Biochemist: What is the target, and what binder do we start from?

Structural biologist: The target is a DUF7793 domain-containing protein from a Flavobacteriales bacterium, and the binder is a 79-residue minibinder. All structures and outcomes here are computed, and none has been tested experimentally.

Biochemist: Then here is the target sequence: MEQQETRSALVQRVSADLVVCRYKPGAVVDAGSIKENLQARLEFHGSEPYGVVGIFPEDVEFDMSVLDKDHYTKPVLTDVTQVLALVAHGELFDTIARMYLAMHPTKFASQVFRMEHDAFFWVNSRISEWHEKNSTGEARRVLG

And the starting binder: NELLEVLEKLIQIYIARRQGKIKSKDEKKKVKKTFKRARKVIKRYEKRLENGDDVSSEDRLLLRFLKRFLKKVEKIFKK

Predicted complex (target, then binder):
Amino acid sequence: MEQQETRSALVQRVSADLVVCRYKPGAVVDAGSIKENLQARLEFHGSEPYGVVGIFPEDVEFDMSVLDKDHYTKPVLTDVTQVLALVAHGELFDTIARMYLAMHPTKFASQVFRMEHDAFFWVNSRISEWHEKNSTGEARRVLG
Amino acid sequence: NELLEVLEKLIQIYIARRQGKIKSKDEKKKVKKTFKRARKVIKRYEKRLENGDDVSSEDRLLLRFLKRFLKKVEKIFKK
């Protein structure tokens, strides 16, 4: 399992299909910390696509600079990111994350969640659908 | 929370505008009403801050986001 620790987060490739970026307690989320955490992902081996779950603790600090830029402009990031789930533990971060995604829509599916479990379920379901399509054509799995 | 309510409406407006889904006179009137409400909310919160009224750190942050985001939403409608 590959991992990188940055000032603001632990970035882990928890499987071939899944990267988790877990922000540290009291971390500051700004353009710089996002850039660092995105670059940590690029140091992982391989170029195969994976899902991403970004997790923000309740006491994370949020800077206005996060809205100023589309952080997913590098082609290598958009090529390896299948889906993005952001876990926001509260109305403030939920709203900020949704403002960001409205201003900077991604080429891949992205969604904000209030609970980690829901985010992991959503991401894993999307990854499973992608694998099913690529290996068996248009066959669908039955969910539930 | 009135700051969150207005931000949510502006988020929906921004998405709809980028998707080309705001076309009719009635839809555009609703957008203008939302801009007007947002300006009123900003003015009320700025007045509370000037008066030394208790405004939470979270609401102060939301106010800063609302001011910046409103400008961006208004700009996309001028194009």
């Amino acid at each position: 399992m590959e991992q990188q620790e940055t000032r603001s987060a632990l970035v882990q490739r928890v499987s071939a299909d899944l990267v988790v970026c877990r922000y540290k307690p009291g971390a500051v989320v700004d353009a710089g910390s996002i850039k660092e955490n995105l670059q940590a992902r690029l140091e992982f081996h391989g170029s195969e696509p994976y899902g991403v779950v970004g997790i923000f603790p309740e006491d994370v600090e949020f800077d206005m600079s996060v809205l100023d830029k589309d952080h997913y402009t590098k082609p290598v990031l958009t090529d390896v990111t299948q889906v993005l789930a952001l876990v926001a533990h509260g109305e403030l971060f939920d709203t900020i994350a949704r403002m960001y995604l409205a201003m900077h829509p991604t080429k891949f599916a992205s969604q904000v969640f209030r609970m980690e479990h829901d985010a992991f379920f959503w991401v894993n379901s999307r990854i499973s659908e992608w694998h099913e399509k690529n290996s068996t054509g248009e066959a669908r799995r039955v969910l539930g | 929370n009135e700051l969150l309510e207005v931000l949510e409406k502006l988020i929906q407006i921004y998405i709809a505008r980028r998707q080309g889904k705001i076309k009719s006179k009635d839809e555009k009137k609703k957008v203008k009403k939302t801009f007007k409400r947002a300006r009123k909310v900003i003015k009320r919160y700025e007045k509370r801050l000037e008066n030394g009224d208790d405004v939470s750190s979270e609401d102060r942050l939301l106010l800063r986001f609302l001011k910046r985001f409103l400008k961006k939403v208004e700009k996309i409608f001028k194009k």

How does it sit?

Structural biologist: Binder helix 1 runs along the target from E91 to P105, with its E8 forming a salt bridge to target R98. Helix 3 covers target M64, L67, L92, I96, M99 and M103, a hydrophobic surface, and its R68 pairs with target D68.

Biochemist: What happens with R to H at position 18 and F to W at position 65?

Structural biologist: Computed binding goes down. In helix 1, the shorter H18 loses arginine's contact with target P105. In helix 3, W65 gains target F62, D63 and L92, hydrogen bonding to the F62 backbone, but both it and binder L7 leave target M99. Either mutation could be responsible.

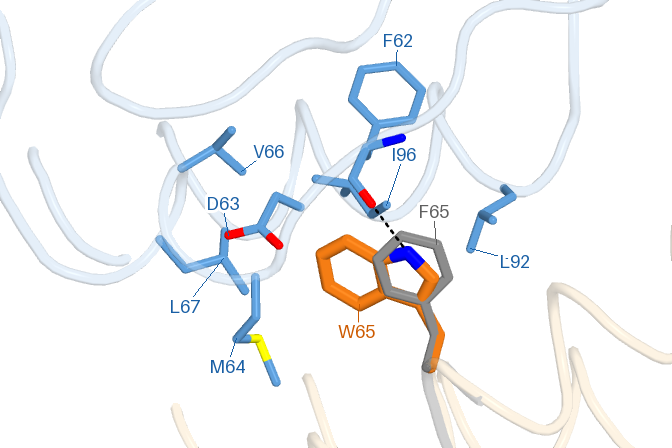
F to W at position 65 near target F62, M64, L67 and I96, with the old binder overlaid on the new pose; the old side chain is gray, the new one orange and target residues blue. Throughout, dashed lines are the polar contacts of just the one model drawn; the text goes by what most predictions agree on, which may be fewer bonds.

Biochemist: And Y to F at position 14 with I to L at position 15?

Structural biologist: Predicted binding is essentially unchanged. Both helix 1 positions still touch target A102, and position 14 keeps M103, so the tyrosine hydroxyl seems dispensable. The starting design stays.

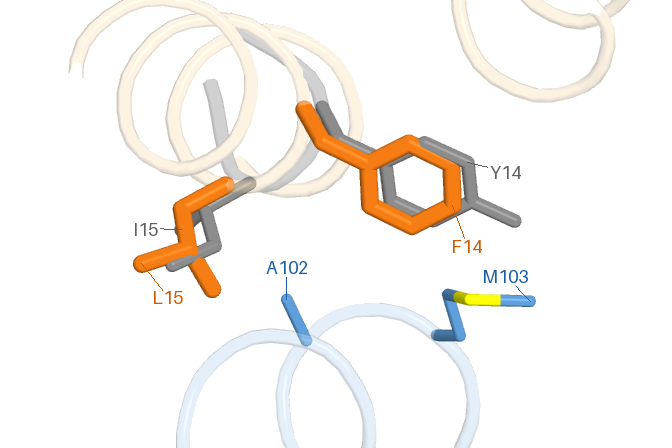
Y to F at position 14 and I to L at position 15, beside target A102 and M103.

Biochemist: What about R to G at position 68?

Structural biologist: It comes out about level. Glycine gives up the salt bridge to target D68 and most of the contact with M64. Binder K72, a helical turn away, now pairs with that aspartate, which may compensate.

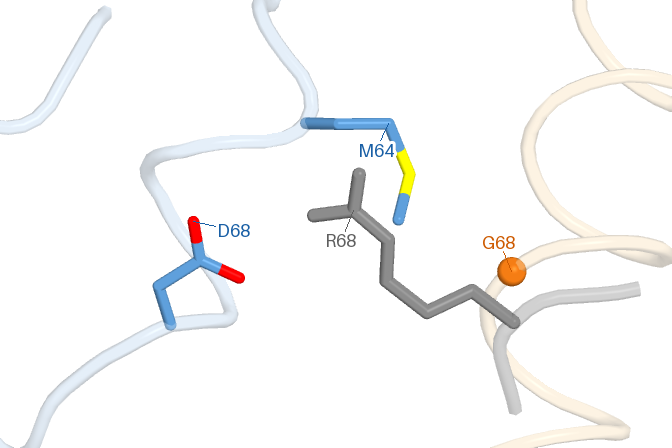
R to G at position 68, with target M64 and D68.

Biochemist: E to D at position 8, together with K to F at position 72?

Structural biologist: The pair is expected to reduce affinity. The shorter D8 loses the bridge to target R98, while F72 in helix 3 trades target M103 for M64 and D68. The binder repositions, and helix 1 loses further contacts with target T95, R98 and M99. I cannot separate the two effects.

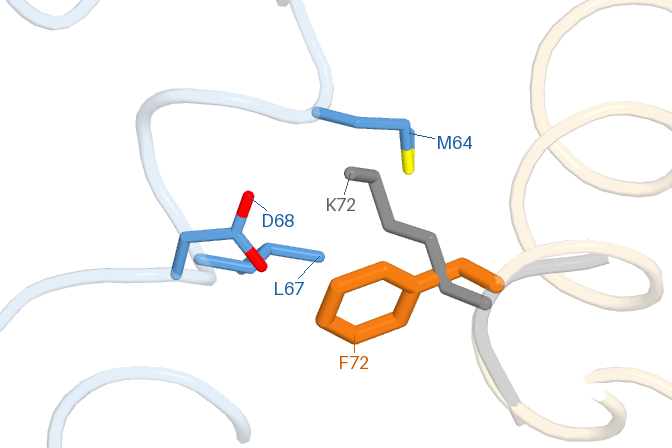
K to F at position 72 near target M64, L67 and D68, with the old binder overlaid on the new pose.

Biochemist: How does L to F at position 62 fare?

Structural biologist: It comes out behind in the prediction. This helix 3 leucine rests against target L92, and the ring reaches E91 as well. The binder moves, bringing its E58 near the like-charged target E91 and costing helix 1 contacts with R98, M99 and A102. The extra bulk may be awkward here.

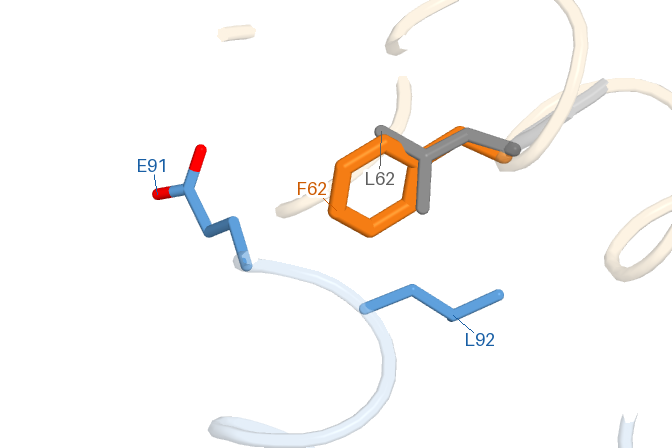
L to F at position 62 beside target E91 and L92, with the old binder overlaid on the new pose.

Biochemist: And K to L at position 72?

Structural biologist: Computed binding drops sharply. Lysine lies against target M103, which might seem to suit leucine, but the mutant has no reliable predicted placement, so contacts cannot explain the loss.

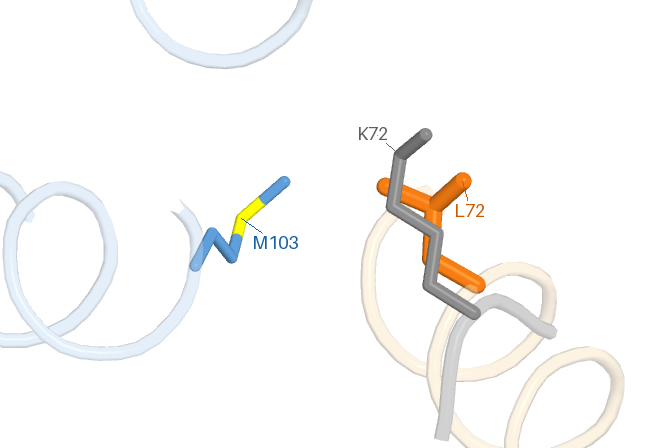
K to L at position 72, with target M103.

Biochemist: What does L to Y at position 4 do?

Structural biologist: It is expected to enhance affinity greatly. Near the start of helix 1, leucine touches target E91 and T95. Tyrosine keeps both, adds L92 and hydrogen bonds to the L92 backbone. A larger ring with a polar tip plausibly suits this partly polar patch. This becomes the best design so far.

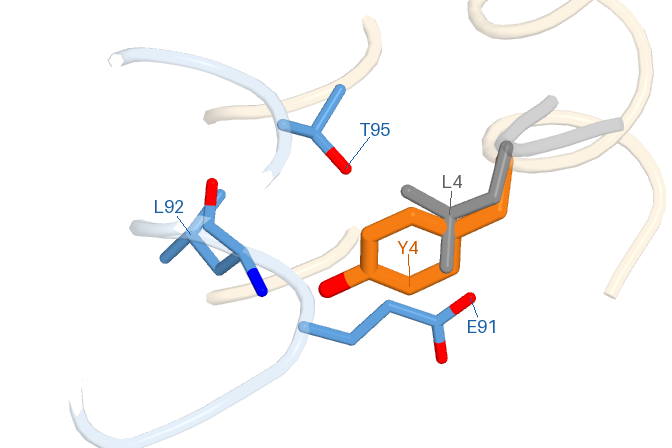
L to Y at position 4, with target E91, L92 and T95.

Biochemist: With Y4 in place, what about L to F at position 62?

Structural biologist: Predicted binding is much reduced. Leucine sits against target L92, but the mutant cannot be placed with confidence, leaving the cause unclear.

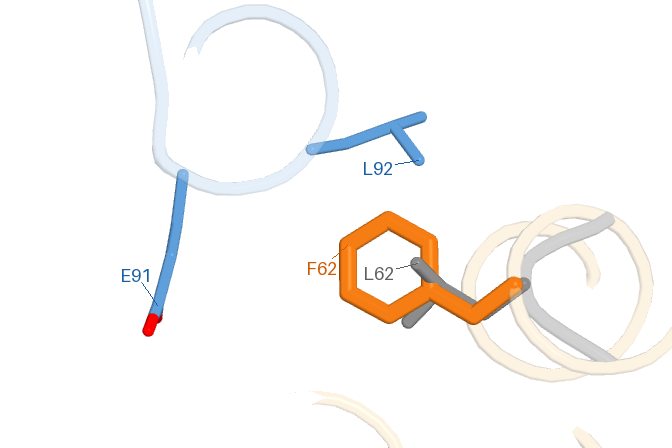
L to F at position 62 near target E91 and L92, with the mutant overlaid on the earlier design's pose.

Biochemist: K to R at position 72?

Structural biologist: That is expected to hurt badly. Arginine leaves target M103 for M64 and a salt bridge with D68. Losing M103 may matter, though the contacts hardly explain so large a drop.

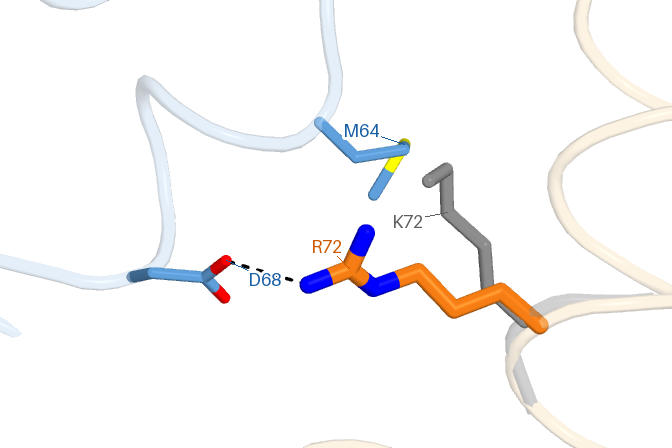
K to R at position 72 near target M64 and D68, with the old binder overlaid on the new pose.

Biochemist: Suppose K to R at position 72 comes with L to F at position 7?

Structural biologist: The prediction is about even with the best design so far, which stays. In helix 1, F7 touches target T95 and M99, as leucine does. R72 now bridges to target D68 while keeping M103. Since R72 alone falls far behind, F7 seems to offset it, perhaps by preserving that arrangement.

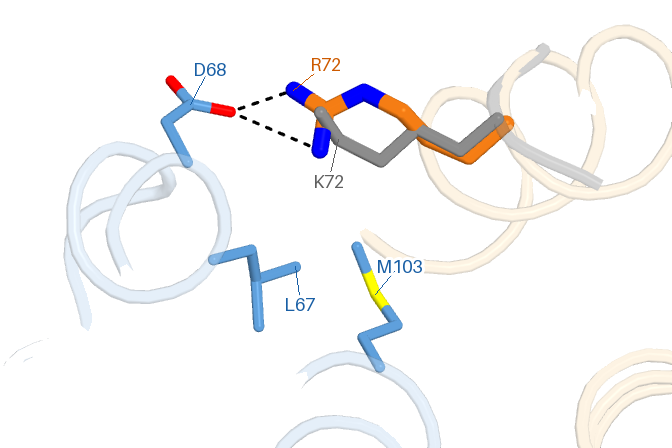
K to R at position 72, with target L67, D68 and M103.

Biochemist: What about F to W at position 65 by itself?

Structural biologist: Predicted binding is improved. Tryptophan retains phenylalanine's contacts with target M64, L67, I96 and M99 and extends to F62 and D63 in a loop, although binder L7 loses M99. The larger ring probably fills this hydrophobic area better. The earlier paired loss may therefore reflect H18, or the absence of Y4. The best design so far now carries Y4 and W65.

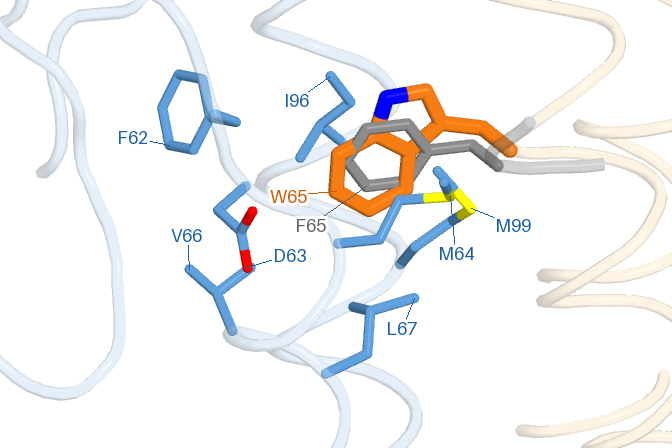
F to W at position 65, with target F62, D63, M64, L67, I96 and M99.

Biochemist: R to K at position 68?

Structural biologist: Computed binding goes down steeply. Despite keeping the charge, lysine loses the bridge to target D68 and only grazes M64. The binder resettles, and helix 1 loses its hold on target R98 and Y4's contact with T95. Glycine is tolerated here in the starting design, so the wider rearrangement may matter more than the missing bridge.

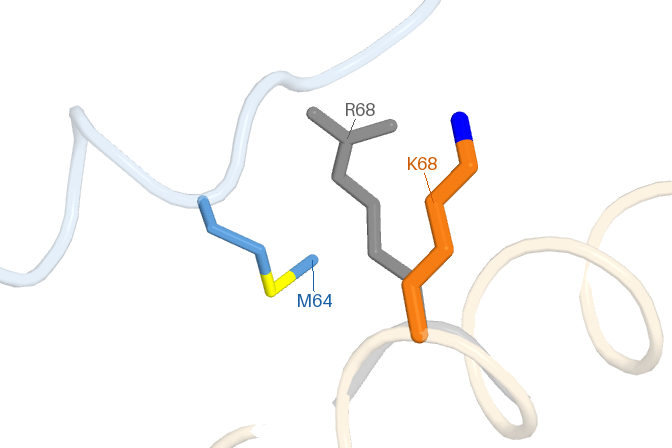
R to K at position 68 beside target M64, with the old binder overlaid on the new pose.

Biochemist: And E to K at position 8?

Structural biologist: It comes out far behind in the prediction. Glutamate pairs with target R98, whereas lysine, which arginine would repel, pairs with target E91. The new salt bridge is apparently a poor substitute.

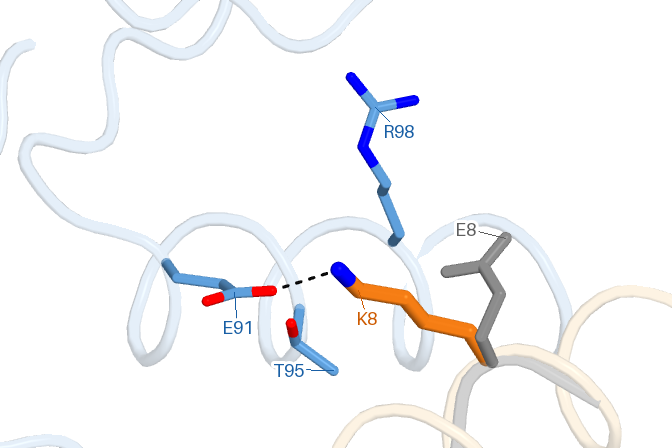
E to K at position 8, with target E91, T95 and R98.

Biochemist: With both Y4 and W65, how does L to F at position 62 do?

Structural biologist: It is expected to hurt. The ring adds target E91 to leucine's contact with L92, and binder E58 again approaches E91. Y4 gains a hydrogen bond to target R98 but loses T95 and L92, including the backbone bond. The two rings may compete for room.

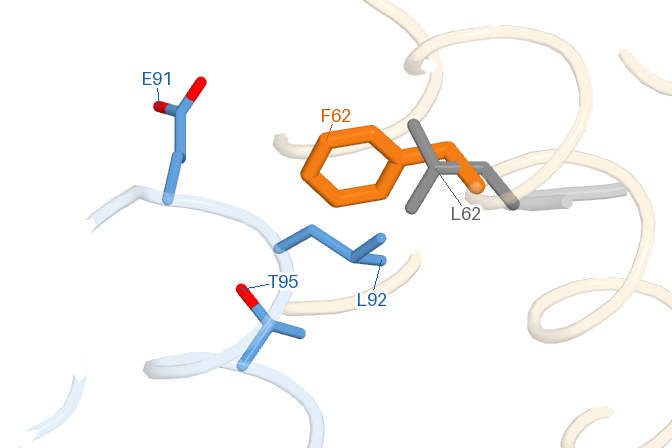
L to F at position 62, with target E91, L92 and T95.

Biochemist: L to A at position 7 with Y to Q at position 14?

Structural biologist: Computed binding goes up. A7 only brushes target T95 and M99, where leucine rests against T95, and Q14 keeps A102 but loses M103. Binder K72 gains contact with target D68, while R18 loses a hydrogen bond to the A102 backbone. These contacts do not explain the gain, and neither mutation can be credited alone. Both join the best design so far.

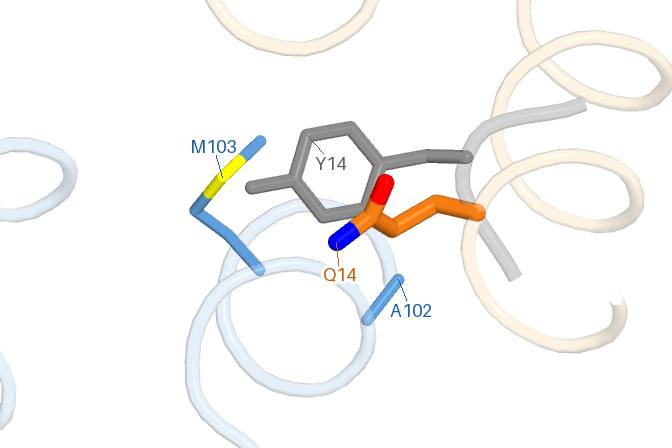
Y to Q at position 14, with target A102 and M103.

Biochemist: E to I at position 58?

Structural biologist: Predicted binding hardly moves. Either side chain touches target L92 from helix 3, so a more hydrophobic one offers no evident benefit. E58 stays.

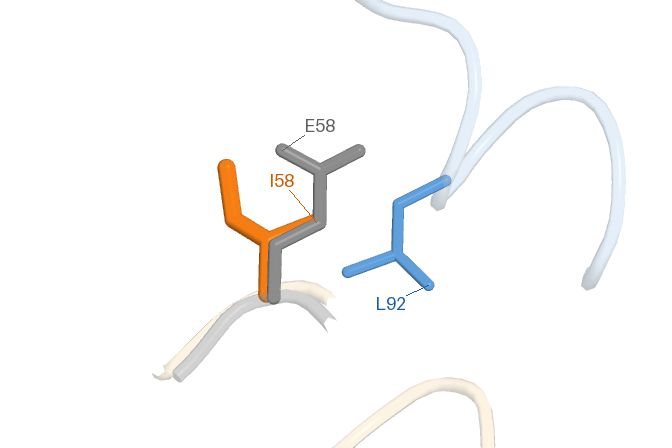
E to I at position 58, beside target L92.

Biochemist: What about I to V at position 11 and F to L at position 69?

Structural biologist: Together they are expected to reduce affinity substantially. In helix 1, V11 keeps target M99 but swaps R98 for A102. In helix 3, L69 still touches M99 and M103. Y4 loses its backbone bond, and binder I15 and L61 lose target A102 and L92, respectively. Shrinking both side chains around M99 may loosen the interface, though their shares are unknown.

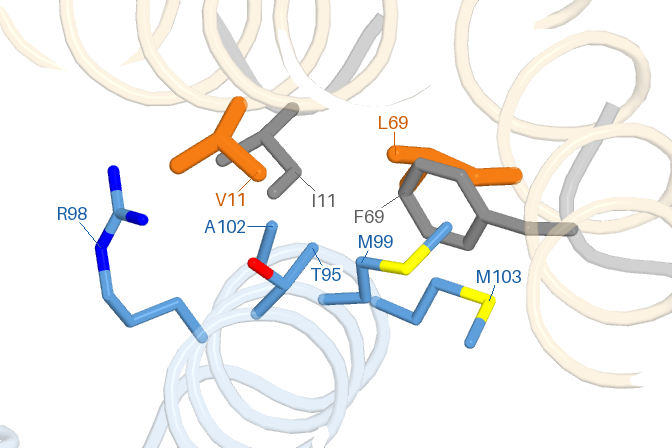
I to V at position 11 and F to L at position 69, with target R98, M99, A102 and M103.

Biochemist: And L to F at position 62, now that A7 and Q14 are present?

Structural biologist: It comes out roughly level. The ring keeps target L92 and gains T95 and M99, perhaps using room left by A7. Binder R18 regains its bond to the target A102 backbone, but Y4's backbone bond and the I15 and L61 contacts disappear. L62 stays.

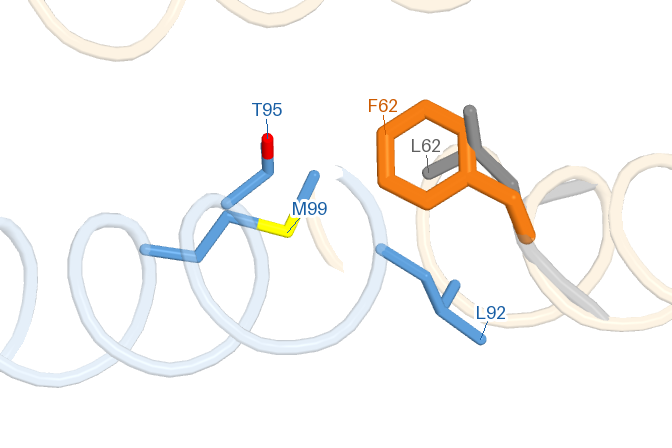
L to F at position 62, with target L92, T95 and M99.

Biochemist: Which design is best overall?

Structural biologist: The one with Y4, A7, Q14 and W65. Its interface is confidently modelled, and its predicted binding is far better than at the start.

Its sequence is: NELYEVAEKLIQIQIARRQGKIKSKDEKKKVKKTFKRARKVIKRYEKRLENGDDVSSEDRLLLRWLKRFLKKVEKIFKK

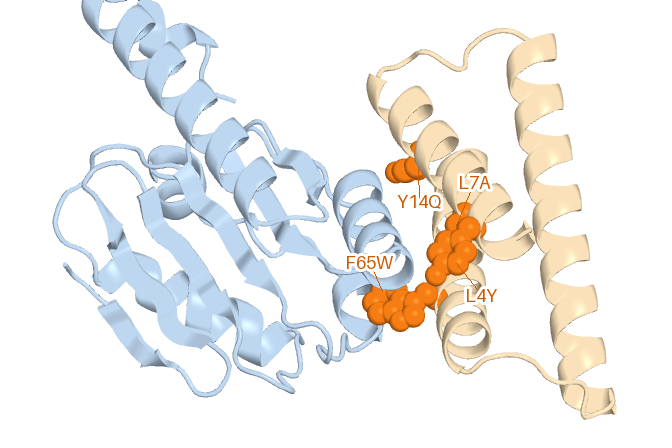
The final complex, with the target pale blue, the binder pale orange and side chains that differ from the start as orange spheres.

Biochemist: So what does this target want from a binder?

Structural biologist: The predictions favor tyrosine at binder position 4, reaching the target L92 backbone, and tryptophan at 65, spanning the hydrophobic area around target M64, L67 and I96. They favor glutamate at 8 opposite target R98, and keeping I11 and F69 around target M99. Near target D68 and M103, they favor R68 and K72, while R18 holds the edge by target P105. Positions 7 and 14 do well as alanine and glutamine together, and 58 is tolerant.

They disfavor a positive charge at 8, shrinking 11 and 69 together, and phenylalanine at 62, which at best breaks even. Even swaps that keep the charge, lysine at 68 or arginine alone at 72, carry a large predicted cost.